A methionine on one of the target's helices, followed closely by a pair of phenylalanines, gives this binding site its oily character. The target is an SCP2 sterol-binding domain-containing protein from Anaerolinea sp., and the binder is an 89-residue minibinder. All structures here are predictions, and changes in binding are judged by a computed score rather than by experiment.

Target sequence: MQEPEKNRITQILLQAFQPEKAGAIKAVIQVELSGMNGGNYYLRIENGHLEGGEGRVEKPHLTLVSDMQTLMDILQKKSDPMNAFFQGRLQVKG

Starting binder: SRIVREYKERFLEEFREGGKSFVKKMNLFKTIMDEVLGLPAPVDPEDPEAREEERAKRAMKAAAKKALKVPDIDEEALEEILEEAAAAA

Predicted starting complex, target first:
């Protein structure tokens, strides 16, 4: 079911958020996931809070492009984000 | 180590294209993905190739962390930090 899977991806990102680690970060991150269950998602971080949803934002501070497995590996600490970038499994755009 | 050298070349190539803008983006990226976001994870293996890759990841993570903290880092300073990591791996 596509709606539940897209909600699941958004919920995973919201679940991963650690407000105590956010500090004074104010950023809008665009996440572009490739593959069958992919899509465009955004994260808006401000004042220790996170908003997330589906779709594209106009001026993100950061755009991440990867497949879902790479993103999950990073979130689960199975893969280092810098190494994923070095290996070309994830792109970082501005 | 070959893996570390491959990582070095990709980092330097991106730095040549983006300069300080690339460094700022990578610092934000690292902070978000490494600290602000995280899920519980299972961890397990003893594959020798996985161990070598893990050492290379650790060395490059340390080198990148050091490089990303340097304001106005130039290509020579970045290369020196990365070469030190390559020699240690």
């Amino acid at each position: 079911m596509q709606e539940p899977e897209k909600n699941r991806i958004t919920q995973i990102l919201l679940q991963a958020f650690q407000p105590e680690k956010a500090g004074a970060i104010k950023a809008v991150i665009q996440v572009e996931l490739s593959g069958m269950n992919g899509g465009n998602y955004y994260l808006r971080i401000e004042n220790g809070h996170l908003e997330g949803g589906e779709g594209r934002v106009e001026k993100p501070h950061l755009t991440l492009v990867s497949d879902m497995q790479t993103l999950m590996d990073i979130l689960q600490k199975k893969s280092d984000p810098m190494n994923a970038f070095f290996q070309g499994r994830l792109q970082v755009k501005g | 180590s070959r893996i570390v050298r491959e990582y070095k070349e990709r980092f330097l190539e991106e730095f040549r294209e983006g300069g300080k803008s690339f460094v700022k983006k990578m610092n934000l990226f690292k902070t978000i993905m490494d600290e602000v976001l995280g899920l519980p994870a299972p961890v397990d293996p003893e594959d020798p190739e996985a161990r070598e890759e893990e050492r290379a990841k650790r060395a490059m993570k340390a080198a990148a962390k050091k490089a990303l903290k340097v304001p106005d880092i130039d290509e020579e300073a970045l290369e020196e930090i990365l070469e030190e990591a390559a020699a240690a791996a």

The binder's second helix lies along a hydrophobic surface that includes the methionine, target M82, along with I29, L64 and P81. Its first helix covers target F85 and F86, and its third passes target D80. Each design is made from the working design, the best so far, and compared with it. Mutations always refer to the binder.

## Design 1: M33F and A59V

M33, in the second helix, rests on target L64, I74 and P81, while A59, in the third, makes no lasting contact. With both mutations, the modelled interaction gets stronger, and this becomes the working design. F33 keeps L64 and reaches I29 and L71, whereas V59 stays clear of the target. The ring plausibly fills the hydrophobic hollow better, though an indirect contribution from V59 cannot be excluded.

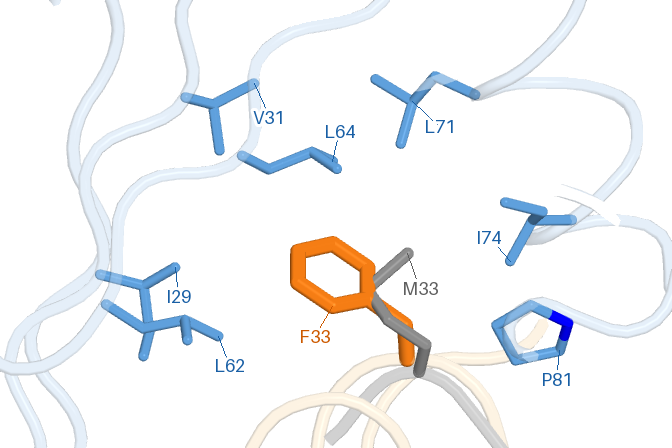
M33F near target I29, L64 and L71, with the old side chain gray, the new one orange and target residues blue. These views use one predicted model apiece and draw its polar contacts as dashes; the description keeps to bonds found in a majority of the models.

## Design 2: F22Y and D34L

Binder F22 leans on target F85. D34 touches P81 and lies near the like-charged D80, but holds K77 through a salt bridge and a backbone hydrogen bond. Predicted binding is reduced. Y22 still meets F85, while L34 moves against M82 and gives up both links to K77. That loss may outweigh the relief of charge repulsion, although the tyrosine could share the blame.

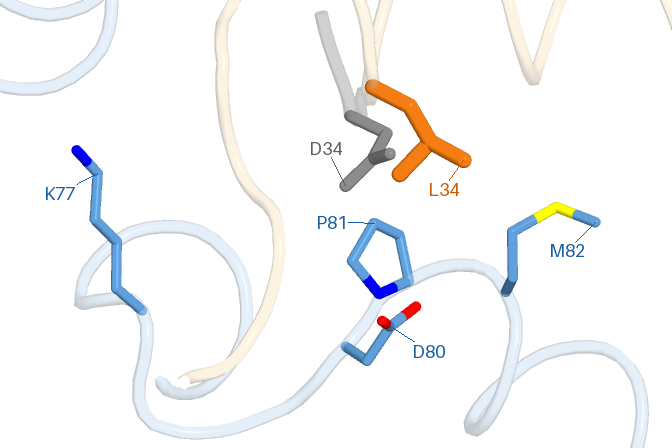
D34L beside target K77, D80, P81 and M82.

## Design 3: M26P

M26 extends from the second helix to target M82, F85 and V92. The proline variant is far inferior by the score, and the model cannot place it reliably. Proline lacks both methionine's reach and the amide hydrogen needed within a helix, so it probably damages packing and backbone together.

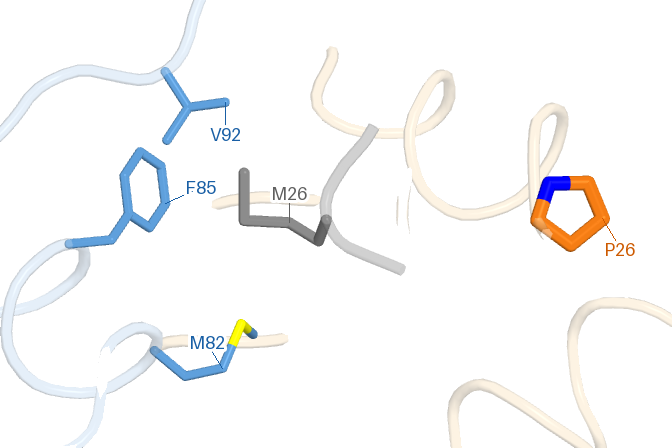
M26P laid onto the earlier design's pose, with target M82, F85 and V92.

## Design 4: Y7E and L28D

Y7, in the first helix, touches target N83, and L28, in the second, touches H61. This design is predicted to bind much more weakly, and no dependable arrangement emerges. Both mutations put a carboxylate where an uncharged side chain met the target. The cost of shielding either charge from water could explain the result.

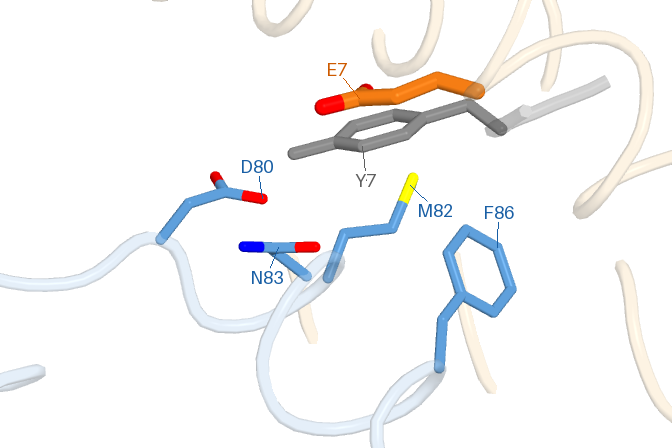
Y7E with target D80, M82, N83 and F86.

## Design 5: F22Y and E35N

F22 lies against target F85, and E35 forms a backbone hydrogen bond with target Q18. The modelled interaction gets weaker. N35 preserves the bond and adds contact with K21, but Y22 only grazes F85. Poorer ring packing or the loss of a negative charge near K21 may be responsible. F22Y is shared with design 2, which makes it a suspect without isolating it.

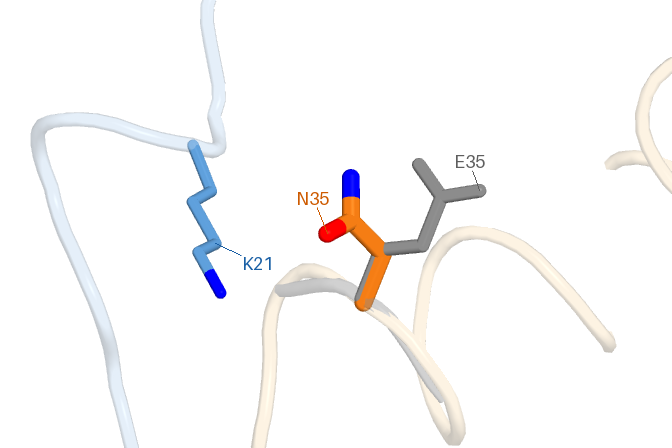
E35N next to target K21.

## Design 6: K25R and K61R

K25 lies along target L62, V92 and K93 and hydrogen-bonds to the V92 backbone. K61, in the third helix, has no persistent partner. Predicted binding is improved, and both arginines join the working design. R25 keeps the bond and extends to G94, R61 forms a salt bridge with D80, and binder Y7 gains a hydrogen bond to Q87. Arginine's long reach and broad charged tip may help at either position.

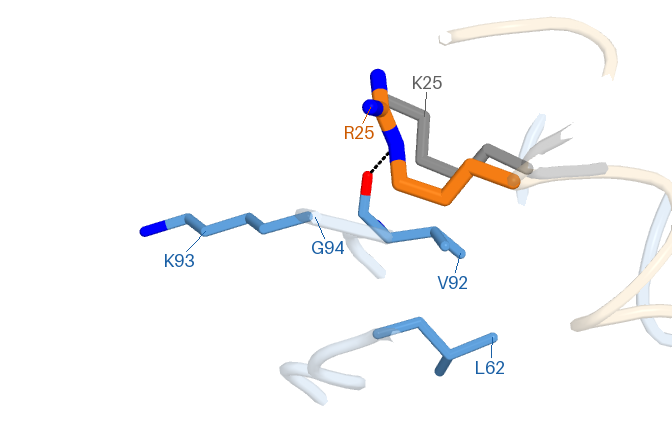
K25R alongside target L62, V92, K93 and G94.

## Design 7: Y7F and F11H

Y7 now contacts target N83, F86 and Q87, hydrogen-bonding to the last, and F11 sits on F86. The pair of mutations is far inferior by the score. F7 lies on F85 and F86 with no hydroxyl to offer Q87, and the more polar H11 shifts to F85. Binder R10 and E14 also lose packing, suggesting that the first helix has slipped from its seat.

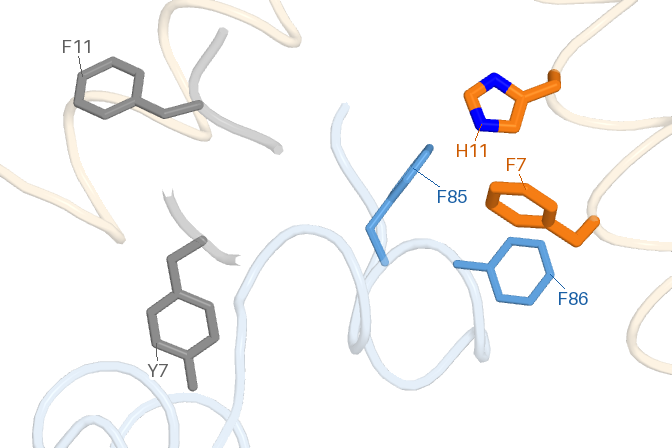
Y7F and F11H near target F85 and F86, with the old binder laid onto the new pose.

## Design 8: L37M and E53A

L37 ends the second helix against target A16, F17 and L75, with a backbone hydrogen bond to K77. E53, in the third helix, hydrogen-bonds to N83 and Q87. The variant is predicted to bind more weakly. M37 keeps most contacts, exchanging L75 for L13, but A53 merely brushes N83, and binder Y7 loses Q87. Disruption of this polar network seems the likelier cause.

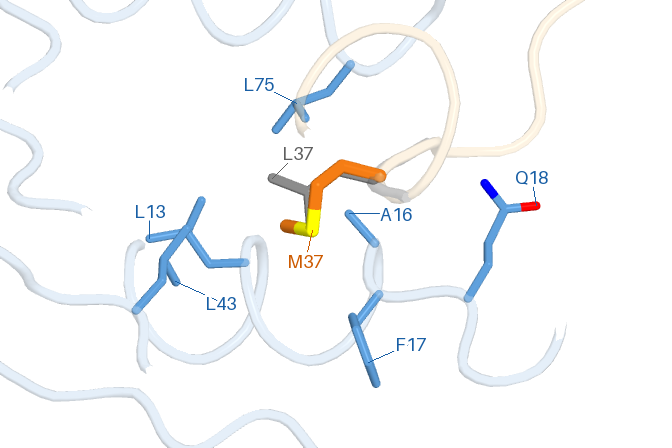
L37M among target L13, A16, F17 and L75.

## Design 9: I32A

I32, in the second helix, fits against target I25, I29 and I45. With alanine here, the modelled interaction gets much stronger, and the mutation is carried forward. A32 hardly reaches I29 and I45, so its own contacts do not explain the gain. Elsewhere, binder F29 gains contact with M82 and Y7 a hydrogen bond to N83, while R25 loses its bond to V92. The binder may have settled slightly differently.

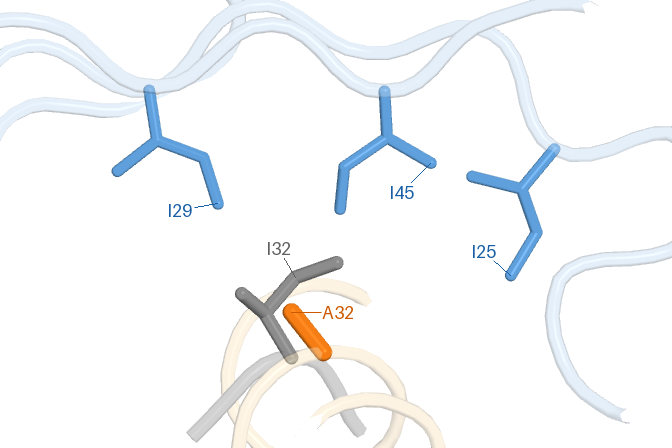
I32A facing target I25, I29 and I45.

## Design 10: Y7T

Y7 spans target N83, F86 and Q87 and hydrogen-bonds to both polar side chains. Predicted binding is sharply reduced by this single mutation. T7 retains only F86, and the neighboring binder F11 loses its hold on that ring. Threonine has a hydroxyl too, but apparently it needs tyrosine's long aromatic support to reach these partners.

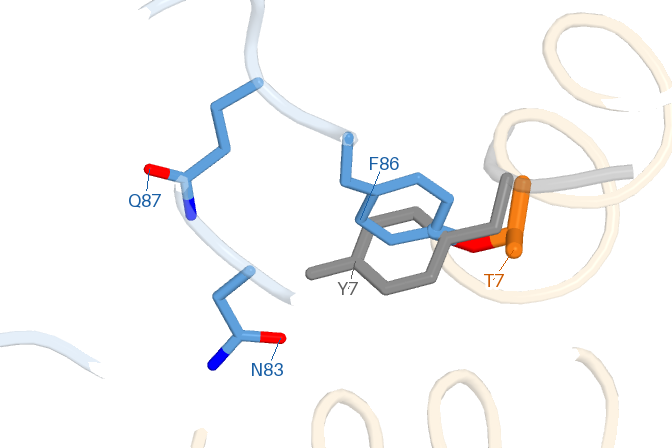
Y7T with target N83, F86 and Q87.

## Design 11: R25P and V36P

R25 runs beside target L62, K93 and G94. V36 nestles against F17 and A22, its main chain hydrogen-bonded to that of Q18. The result is far inferior by the score, and its position on the target is uncertain. As in design 3, proline probably distorts the helix that supplies most of the interface.

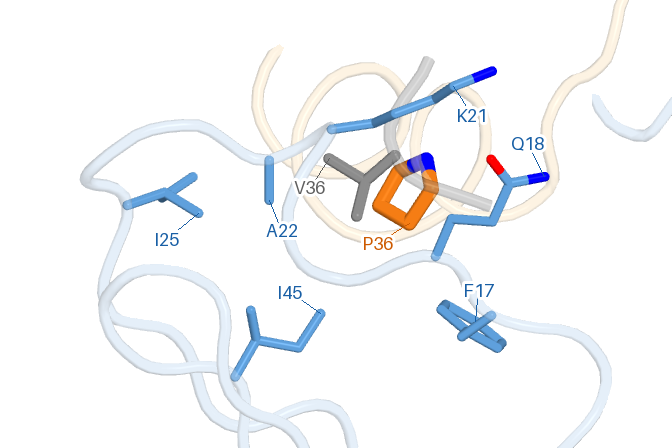
V36P near target F17, Q18 and A22.

## Design 12: R10V and F33E

R10 lies across target F85 and F86 and hydrogen-bonds to the F85 backbone, while F33 presses on L64 and P81. The modelled interaction gets far weaker, leaving no trustworthy structure. Valine cannot make arginine's side-chain bond, and glutamate would bring a charge into a hydrophobic hollow. Either could be enough.

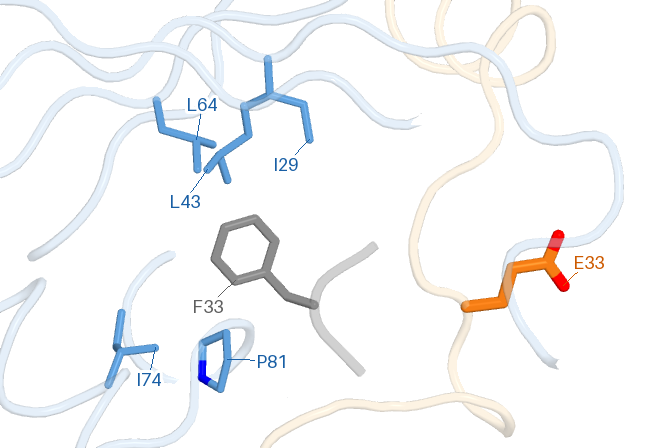
F33E laid onto the earlier design's pose, among target I29, L64, I74 and P81.

## Design 13: V36R and K57E

V36 occupies the niche at target F17 and A22. K57, in the third helix, touches M82 and forms a salt bridge with D80. This design is predicted to bind far more weakly. R36 leaves the niche and only skims Q18, K21 and K77, and E57 sets a negative charge beside D80. Poor fit and repulsion probably both contribute, and a renewed salt bridge from binder R61 to D80 does not compensate.

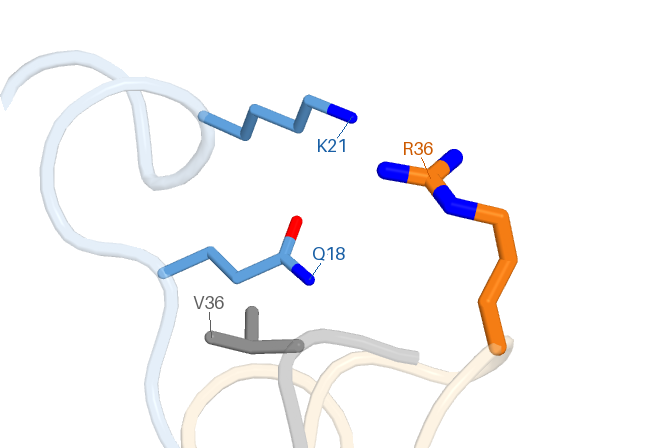
V36R near target Q18 and K21, with the old binder laid onto the new pose.

## Design 14: R10E and R61Q

R10 bonds to the backbone of target F85 and covers F85 and F86, while R61 rests on M82. Predicted binding is greatly reduced. E10 keeps only F86, Q61 has no stable contact, and binder Y7 again loses Q87. A carboxylate cannot donate a hydrogen bond to a backbone carbonyl, which may loosen the first helix, but the effects of the two lost arginines cannot be separated.

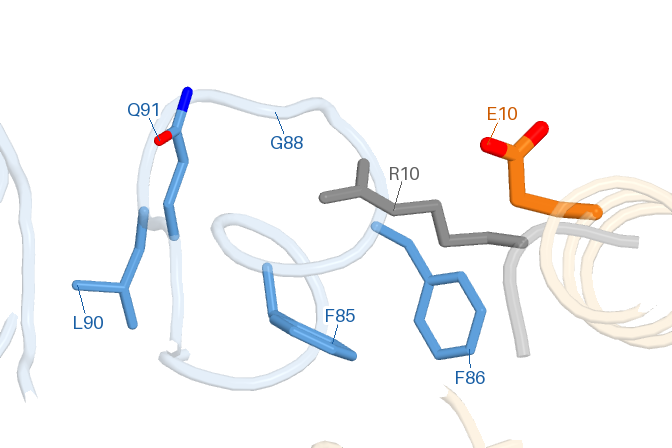
R10E beside target F85 and F86.

## Design 15: Y7I and L37I

Y7 holds target N83, F86 and Q87, and L37 now sits against L13 and F17. By the score, the variant is much inferior. I7 touches only F86, as threonine did, and I37 makes just glancing contact with A16, Q18, L75 and K77. The missing tyrosine bonds could account for the loss, and isoleucine's branch near the backbone may also fit poorly at position 37.

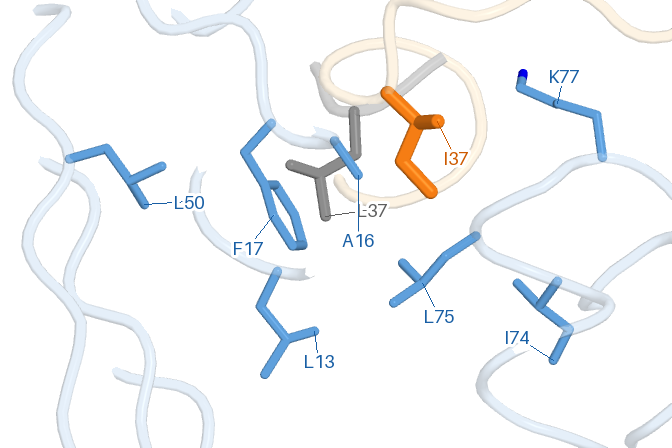
L37I among target L13, A16, F17, L75 and K77.

## Design 16: Y7H and L39R

Y7 bridges target N83 and Q87 beside F86, and L39, in the loop after the second helix, covers I74 and L75. The modelled interaction gets much weaker, with no convincing placement of the binder. Histidine is aromatic and polar but may be too short to stand in for tyrosine, and arginine brings charge to an oily patch.

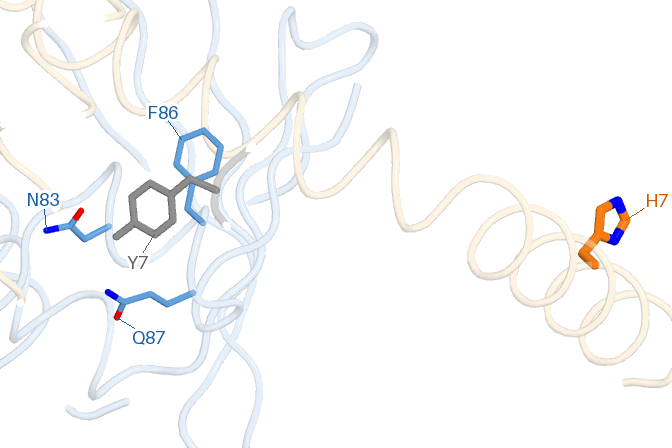
Y7H laid onto the earlier design's pose, with target N83, F86 and Q87.

## Design 17: A32I and E35D

A32 lightly touches target I29 and I45, and E35 has its backbone hydrogen bond with Q18. The variant is predicted to bind more tightly and becomes the working design. I32 restores packing on I29 and I45, D35 keeps the bond, and binder V36 gains a further backbone hydrogen bond with Q18.

Isoleucine's return shows that position 32 need not be small. This sequence differs from design 6 only by E35D, so the shorter acid appears helpful when isoleucine is present. It may let the helix end settle against Q18, though the contacts explain this only in part.

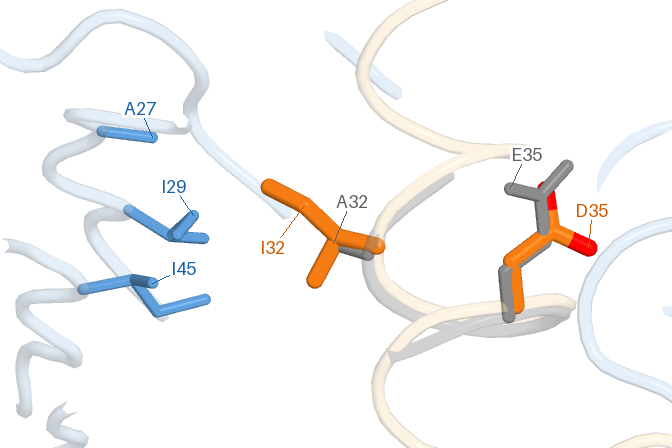
A32I and E35D, with target A27, I29 and I45.

## What the predictions favor

Design 17 is the best overall, and its predicted binding is greatly improved over the start. It carries K25R, M33F, E35D, A59V and K61R, and its interface is modelled with confidence.

Final binder: SRIVREYKERFLEEFREGGKSFVKRMNLFKTIFDDVLGLPAPVDPEDPEAREEERAKRVMRAAAKKALKVPDIDEEALEEILEEAAAAA

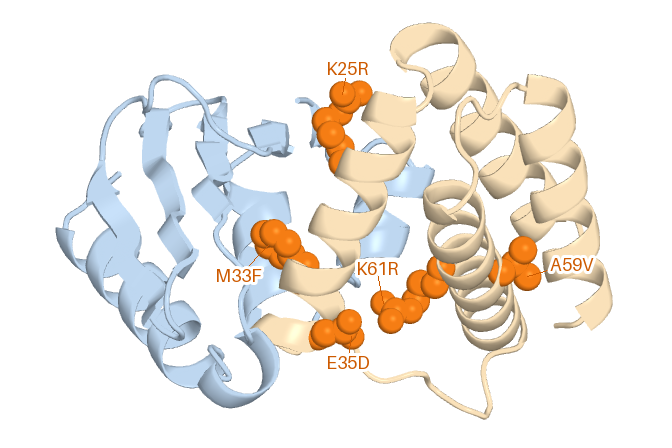
The final complex, with the target pale blue, the binder pale orange and side chains that differ from the start as orange spheres.

The predictions favor an unbroken second helix with a hydrophobic face. Binder M26 meets target F85, F29 and F33 cover L64 and P81, and V36 and L37 fit around F17, with L39 continuing onto I74 and L75. Position 32 accepts alanine or isoleucine, depending on context, and aspartate suits position 35.

In the first helix they favor tyrosine at position 7, whose ring lies on target F86 while its hydroxyl reaches N83 and Q87. Every design that replaces it is predicted to bind much more weakly, though only Y7T tests it alone. R10 and F11 complete the cover over F85 and F86. Around the rim, the favored designs have arginine at 25 and 61, E53 bonded to target Q87, and a positive K57 opposite target D80.

The predictions argue against proline within the second helix, charges on the hydrophobic face, an acid in place of R10 or K57, and side chains too short to reach the target's polar partners. Much of this rests on paired mutations, so it is firmer for the combinations than for any one residue.